# Shaping a minibinder for a GreA/GreB domain protein

The target is a bacterial transcription elongation factor GreA/GreB C-terminal domain-containing protein.

Target sequence: MGYFLEKDMAVLEARIQETIEKLRKVGTELRTAVTQSSETWHDNFGFENAQQQARLLGQRLQDLEHIRKNATIIPLPKNVITVAIGHTVTVRDLETNSIQTFQIGSHITFTKNTISYASPLGALFLGKGIGQQIKGMIGSKEREFKVIEIW

Starting binder sequence: NEEIRRLAEKAAQALADESEELGGPIPLFFWDEYDELREANPELGEEFLKAAKKLMPEVVKRYY

In silico complex, binder last:
Amino acid sequence: MGYFLEKDMAVLEARIQETIEKLRKVGTELRTAVTQSSETWHDNFGFENAQQQARLLGQRLQDLEHIRKNATIIPLPKNVITVAIGHTVTVRDLETNSIQTFQIGSHITFTKNTISYASPLGALFLGKGIGQQIKGMIGSKEREFKVIEIW
Amino acid sequence: NEEIRRLAEKAAQALADESEELGGPIPLFFWDEYDELREANPELGEEFLKAAKKLMPEVVKRYY
Repeated sequence: MGYFLEKDMAVLEARIQETIEKLRKVGTELRTAVTQSSETWHDNFGFENAQQQARLLGQRLQDLEHIRKNATIIPLPKNVITVAIGHTVTVRDLETNSIQTFQIGSHITFTKNTISYASPLGALFLGKGIGQQIKGMIGSKEREFKVIEIW
Repeated sequence: NEEIRRLAEKAAQALADESEELGGPIPLFFWDEYDELREANPELGEEFLKAAKKLMPEVVKRYY
């Protein structure tokens, strides 16, 4: 099960439709290749590439549809007291003393400035308040942050 | 060729580094990078897949 903001659900639906359209185009390529290469089947590398793409796109579509089926739409957060899905947070990385700003997003995210609430990094901040110091493992490193602002 | 392999390895490493910063691989970004590289040059896409399989096997083995 995964939580989605309404805007991100719309993007997920668009990606599903995009994947369906890519599959339709590959299907057209396969029909054209079969028709044009009936006399030279053994050398049709375009046909083999189209078959591979159909399998890959089919698996992607299945995964996207599974995510959609198990998705729960949630409302935007009502306040900025603790970090919730949809908030933008500004944090200080206490090891480097650098400032970082990112959005806590839906179960899957579609932009690099947004971090999924379900990712290890995103999960560290969920439910945290301004001024709170947070420590956790991110990849192979232990990281420590302080929440500076929520908006 | 050698330049294609080098470029593919660089792209795969950049994605792996980004995934490490977030704490895990991101299948959607992998798909988009692969599609873009393959569209530009099929050999570049295939070399990217080989490099990505070594760096992020969990994402790649599910789909490729």

Everything said here about structures and binding comes from computational prediction rather than measurement.

## Helix 2 and its flanks

Step 1 makes the swap Y34D in helix 2 of the binder, where the tyrosine rests against target L56. With Y34D in place, the binder is predicted to bind far worse than the starting design, our first reference. The variant has no reliable docked position. A short, charged aspartate is probably a poor substitute for an aromatic ring beside a leucine.

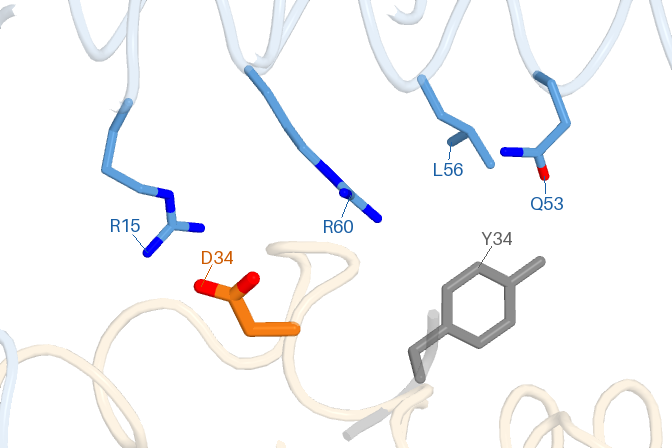
Y34D laid onto the earlier design's pose near target R15, Q53, L56 and R60, with the old side chain gray, the new one orange and target residues blue. Throughout, dashed lines are the polar contacts of just the one model drawn; the text counts only contacts that most of the models share.

Step 2 tries W31F/D35E, both in helix 2. Binder W31 lies against target R60 and L64, while binder D35 forms salt bridges with target K22 and R60. Predicted binding deteriorates sharply, and the binder's placement becomes uncertain. A smaller ring and a longer acid could each disturb the fit around target R60, but this pair cannot separate them.

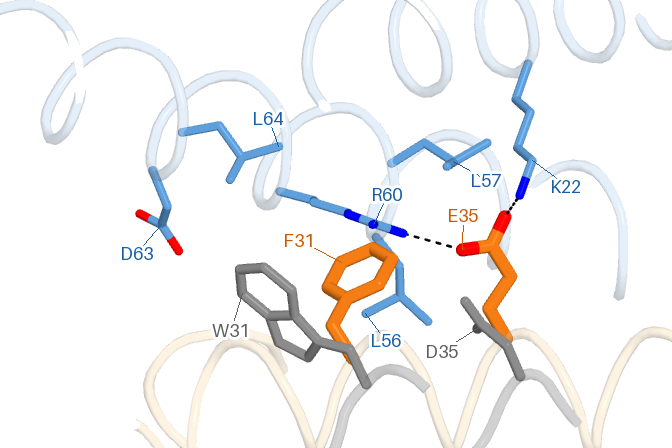
W31F/D35E with target K22, L56, L57, R60, D63 and L64.

Step 3 combines I26V, in the loop before helix 2, with E36K in the helix itself. Neither original residue keeps in contact with the target. Binding after I26V/E36K is predicted to be much stronger, and this design becomes the reference. The new side chains make no lasting contact either. Elsewhere, binder E21 gains a salt bridge to target R143 and binder F29 reaches target T111, while binder R38 loses its hydrogen bond to target Q53. The benefit may be indirect, through loop shape or overall charge, and neither swap can claim it alone.

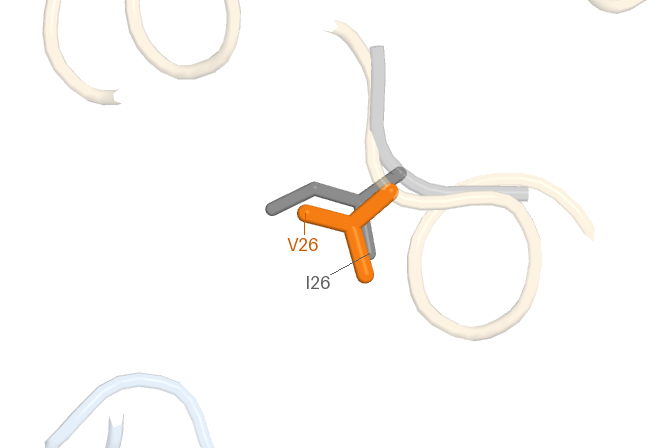
The I26V swap, with no target residue close enough to draw.

Step 4 is F29Y, at a helix 2 position where the phenylalanine leans on target T111 and K112. Carrying F29Y, the binder is probably weaker than the reference, which stays. The tyrosine only grazes target T109 and T114. The added hydroxyl may make the ring harder to accommodate beside this stretch of the target.

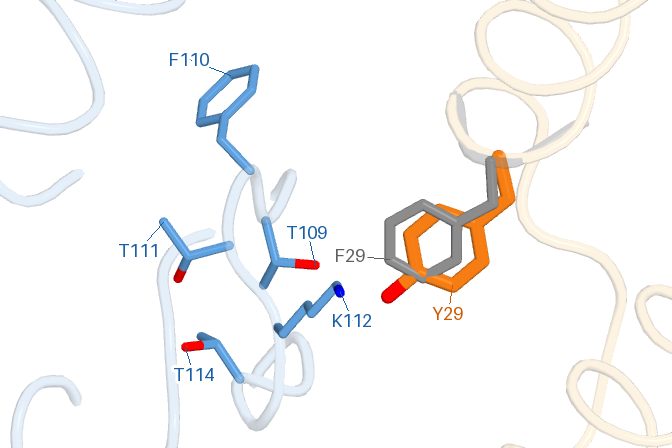
F29Y with target T109, F110, T111, K112 and T114.

## The outer helices and the acid at position 35

Step 5 pairs E46F in helix 3 with Y64W at the binder's C-terminus. The glutamate just brushes target Q52, and the tyrosine sits against target L56. With E46F/Y64W, the modelled complex holds about as well as before, and the swaps are not kept. Binder F46 and P42 now meet target F45, but the new tryptophan makes only glancing contact with target L56. A gain and a loss may cancel, or neither may matter much.

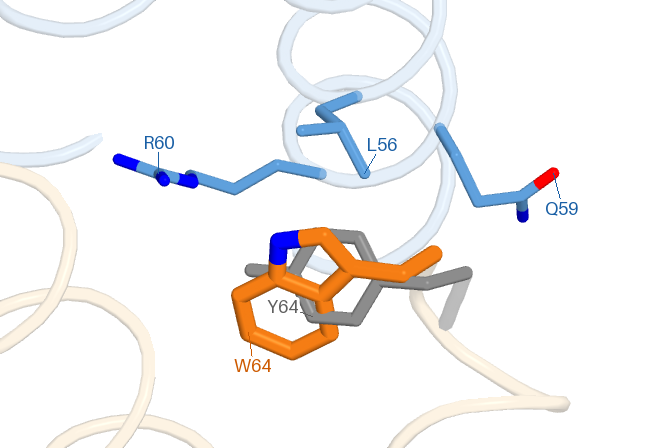
Y64W with target L56, Q59 and R60.

Step 6 tries E18S/D35S. Binder E18, in helix 1, lies along target K112 and pairs with its charge, while binder D35 bridges to target K22 and R60. When these swaps enter the reference, predicted binding declines steeply. No dependable pose emerges. Serine is short and neutral, so the likely cost is lost charge pairing at one or both sites.

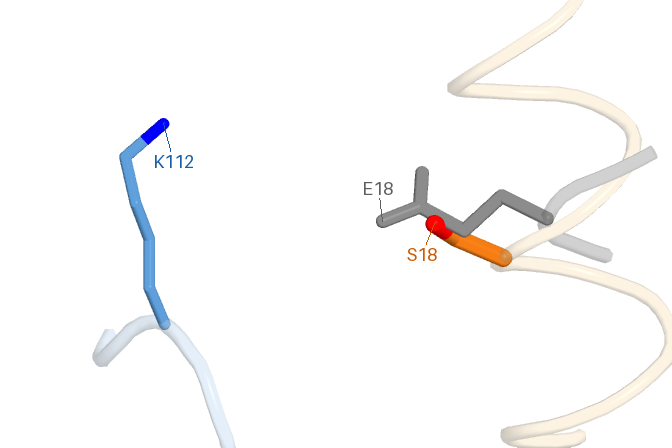
E18S with target K112.

Step 7 makes L22K/D35E. Binder L22, in helix 1, nestles against target I115 and shares a backbone hydrogen bond with target L121; binder D35 holds its usual salt bridges. With L22K/D35E in place, the binder plausibly binds far worse, and it cannot be placed with confidence. Lysine brings a charge to a greasy patch, but D35E also appears in the poor result of step 2, so the lysine need not be responsible.

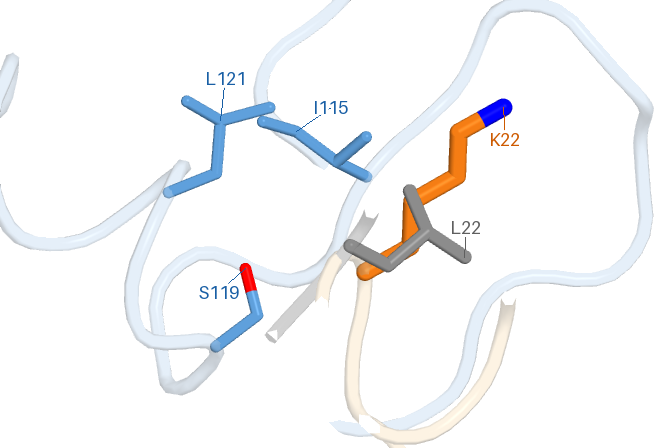
L22K with target I115, S119 and L121.

Step 8, E18V/D35G, returns to the binder acids that pair with target K112 and with target K22 and R60. Modelled binding deteriorates greatly, again without a trustworthy pose. Neither replacement can form a salt bridge, and glycine may also loosen helix 2. Because position 35 changes too, this says little about E18 itself.

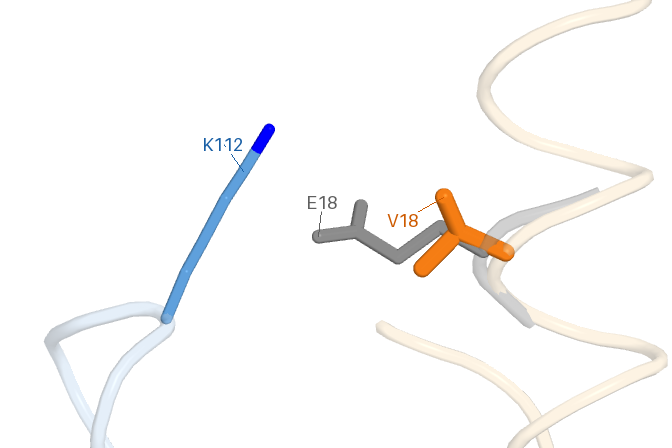
E18V laid onto the earlier design's pose, beside target K112.

Step 9 combines D35E with Y64R, replacing the binder's partner for target K22 and R60 and its terminal ring against target L56. Binding after D35E/Y64R is expected to be far weaker, and the docking is unresolved. Glutamate has now fared badly alongside different companion swaps. That suggests its extra methylene misplaces the charge, although an arginine near target R60 could be unfavorable too.

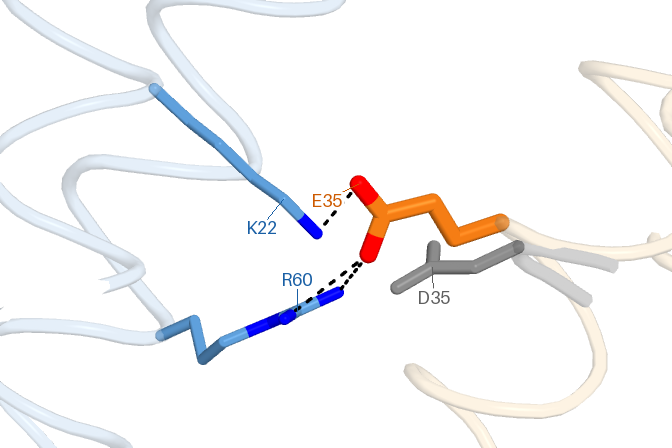
D35E with target K22 and R60.

Step 10 makes D35N alone, exchanging the carboxylate that bridges to target K22 and R60 for an amide. Carrying D35N, the binder is predicted to be far weaker than the reference, with no convincing pose. This is an informative comparison because asparagine keeps nearly the same shape while dropping the charge. Together with the glutamate variants, it suggests that the site needs both a negative charge and aspartate's short reach.

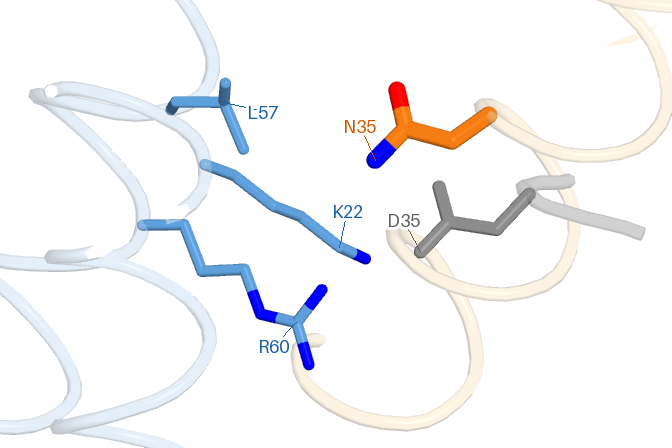
D35N with target K22, L57 and R60.

## The end of helix 1 and the far end of helix 2

Step 11 tries L22Q/Y34F. Binder L22 touches target I115 and bonds to the backbone of target L121. Binder Y34 lies against target L56 and, in this reference, hydrogen-bonds to target Q53. Owing to L22Q/Y34F, the predicted complex weakens, and the reference stands. The glutamine keeps the leucine's contacts. The phenylalanine still meets target L56 but cannot bond to target Q53, which binder R38 now engages. Either the missing hydroxyl or the more polar residue beside target I115 could account for the loss.

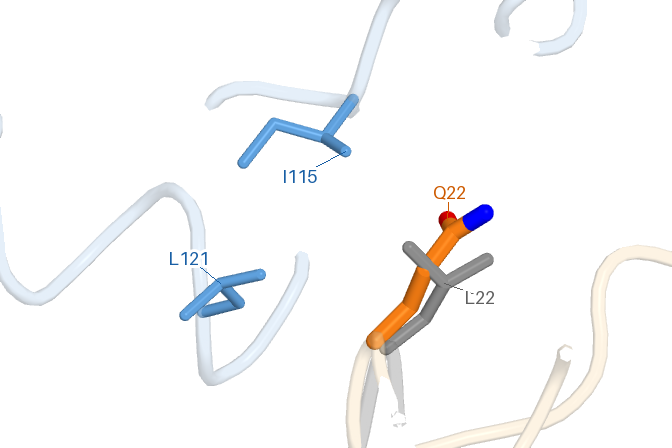
L22Q with target I115 and L121.

Step 12 makes S19N/R38E. Binder S19, in helix 1, has no persistent target contact, and binder R38, in helix 2, rests on target Q53. When S19N/R38E is introduced, predicted binding improves, making this the new reference. The asparagine stays clear of the target, and the glutamate only skims target N49.

The larger changes lie around the end of helix 1. Binder E21 takes over the backbone hydrogen bond to target L121 from binder L22 and settles against target I138. Binder L22 now lies against target L121, while binder E20 loses its hydrogen bonds to target S140. This reseating may explain the gain, though which swap causes it is unknown.

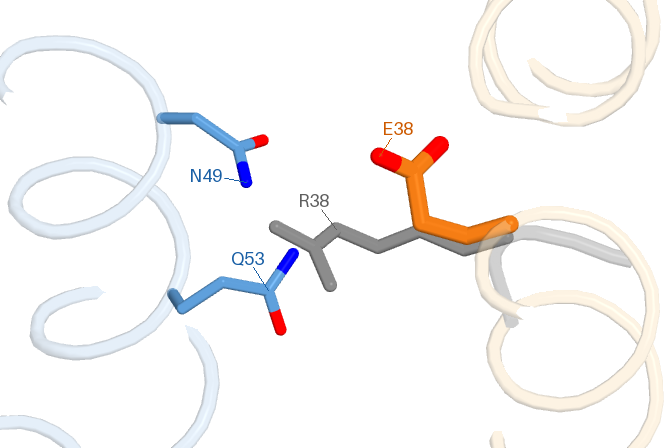
R38E with target N49 and Q53.

Step 13 tries E21S/D35W. Binder E21 now has its backbone bond to target L121, its contact with target I138 and a salt bridge to target R143, while binder D35 still pairs with target K22 and R60. With E21S/D35W in place, the binder plausibly binds much worse, and its position is undetermined. Both acids are gone, and the bulky tryptophan may crowd its site. Losing D35 could be enough by itself, so the importance of E21 remains open.

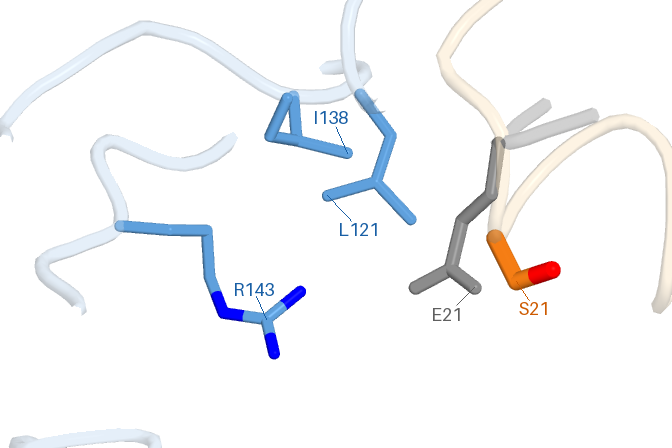
E21S with target L121, I138 and R143.

Step 14 makes L22Q/Y34W. In the current reference, binder L22 sits against target I115 and L121, and binder Y34 only lightly touches target Q52, Q53, L56 and R60. Predicted binding deteriorates severely. The glutamine keeps target I115 and takes back the backbone bond to target L121, while binder E21 loses its hold on target L121, I138 and R143. The tryptophan and binder Y63 both meet target L56, and binder E38 bonds to target N49. These additions apparently fail to make up for the disturbance at helix 1, which either swap might cause.

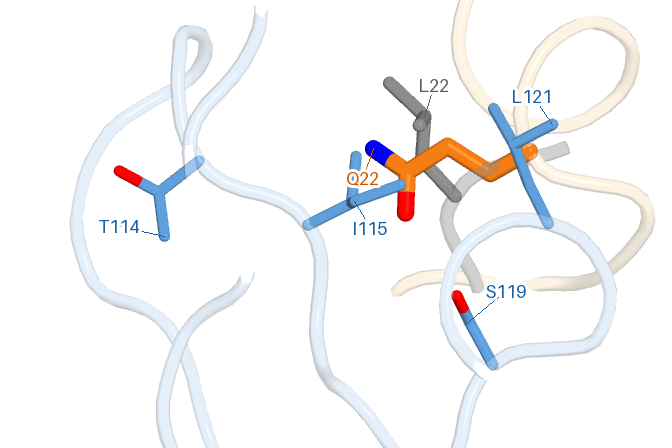
L22Q with target T114, I115, S119 and L121.

## Aromatic side chains of helices 2 and 4

Step 15 tries W31E/Y63E. Binder W31 covers target R60 and L64. Binder Y63, in helix 4, lies across target Q59, R60 and D63 and hydrogen-bonds to that aspartate. Binding after W31E/Y63E is computed to be far weaker. Binder E31 forms a salt bridge with target R60 but loses target L64, and binder E63 disengages, possibly repelled by target D63. Binder E21 also loses its contacts, although binder Y34 and E38 gain some. The new salt bridge seems a poor trade for the surface the rings covered.

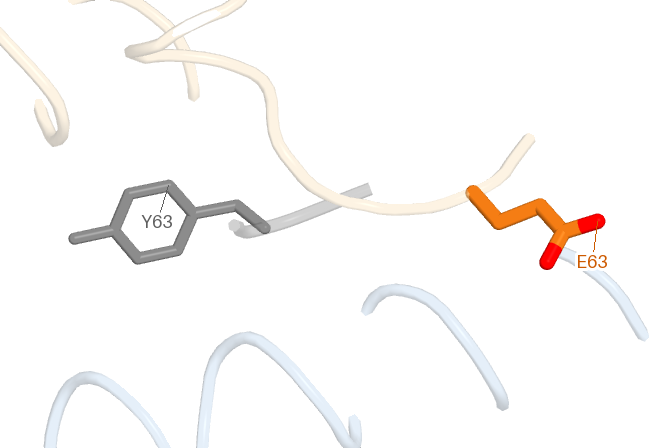
Y63E with the old binder laid onto the new pose and no target residue close enough to draw.

Step 16 combines L22Y with Y63H, changing the binder leucine against target I115 and L121 and the binder tyrosine spanning target Q59, R60 and D63. Carrying L22Y/Y63H, the binder is probably weaker than the reference. Binder Y22 keeps the leucine's partners. The histidine preserves the hydrogen bond to target D63 but no longer covers target Q59 or R60. Nearby, binder R62 leaves target Q59 and binder Y64 loses a hydrogen bond to target R60, while binder Y34 engages target Q53 and L56. The smaller ring may loosen helix 4, though L22Y could also contribute.

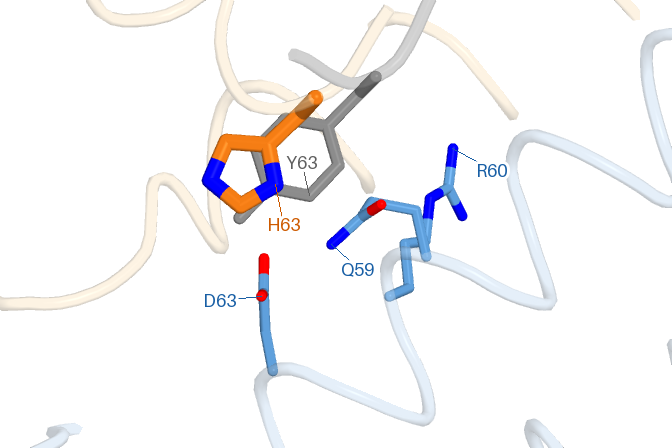
Y63H with target Q59, R60 and D63.

Step 17 is F29S, replacing the binder ring that now lies against target F110, T111 and K112. Owing to F29S, the modelled complex strengthens, and this design becomes the reference. The serine makes no sustained target contact, while neighboring binder L28 leaves target R15 and gains target I108. Since tyrosine does worse than phenylalanine and serine does better, bulk at position 29 may hinder the seating of nearby residues. A side chain can touch the target without helping.

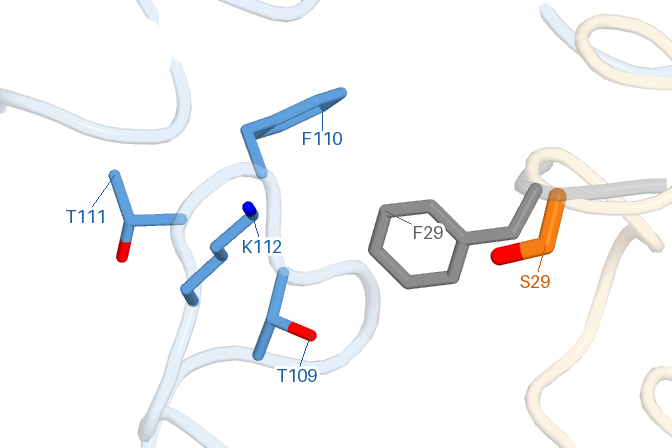
F29S with target T109, F110, T111 and K112.

Step 18 makes W31F/Y63F. Binder W31 still covers target R60 and L64, and binder Y63 still spans target Q59, R60 and D63, hydrogen-bonding to the last. When W31F/Y63F is introduced, predicted binding declines heavily, and the swaps are dropped. Binder F31 retains target R60 but not L64. Binder F63 shifts to target L56 and Q59, with no hydroxyl to offer target D63. Binder R62 loses target Q59 and binder Y64 its bond to target R60, while binder Y34, D35 and E38 gain contacts. Aromatic character alone seems insufficient at one or both positions.

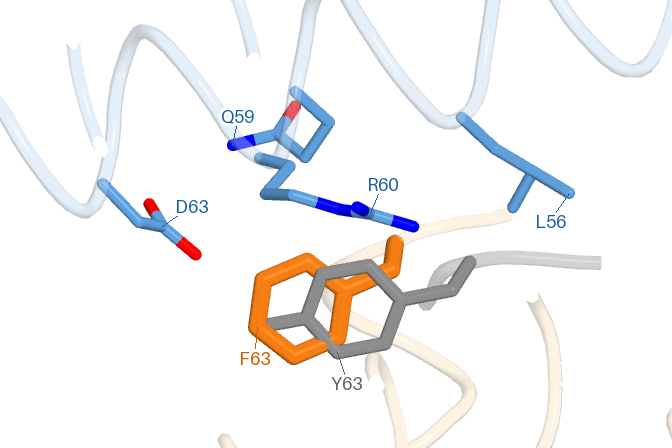
Y63F with target L56, Q59, R60 and D63.

## The assembled interface

The best design comes from step 17 and carries S19N/I26V/F29S/E36K/R38E. It is predicted to bind far better than the starting design, with a confidently modelled interface.

Final binder sequence: NEEIRRLAEKAAQALADENEELGGPVPLSFWDEYDKLEEANPELGEEFLKAAKKLMPEVVKRYY

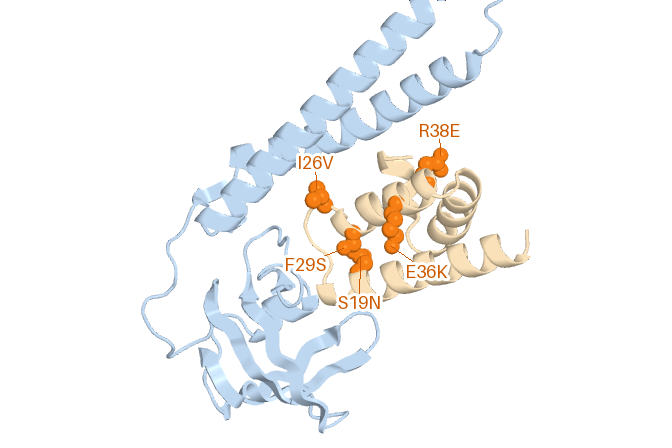
The final complex, with the target pale blue, the binder pale orange and the side chains that differ from the start shown as orange spheres.

## What this target wants from a binder

The predictions most clearly favor aspartate at binder position 35, paired with target R60 and, in earlier references, K22. Even the neutral look-alike asparagine fares badly, as does every design with glutamate there. Around it, they favor tryptophan at binder position 31 over target R60 and L64, and tyrosine at binder position 63 to cover target Q59 and R60 while bonding to D63, although both were changed only in pairs. Binder D32 and R62 add salt bridges to target R15 and D63, and binder Y64 touches target L56 and bonds to R60. Tyrosine also remains the preferred residue at binder position 34, despite its variable contacts.

On the neighboring patch, the favored design has an acid at binder position 21 reaching target R143 and a leucine at 22 against target I115 and L121. Nonpolar binder P25, V26 and L28 cover the surface formed by target I67, H107, I108 and F110, with a small side chain favored at binder position 29.

The predictions argue against replacing binder D35, putting an aspartate at 34, shrinking or charging the rings at 31 and 63 together, or keeping a bulky ring at 29. The gains all come from swaps whose new side chains initially have little or no target contact, so the predictions favor keeping the central contacts intact and adjusting the residues around them.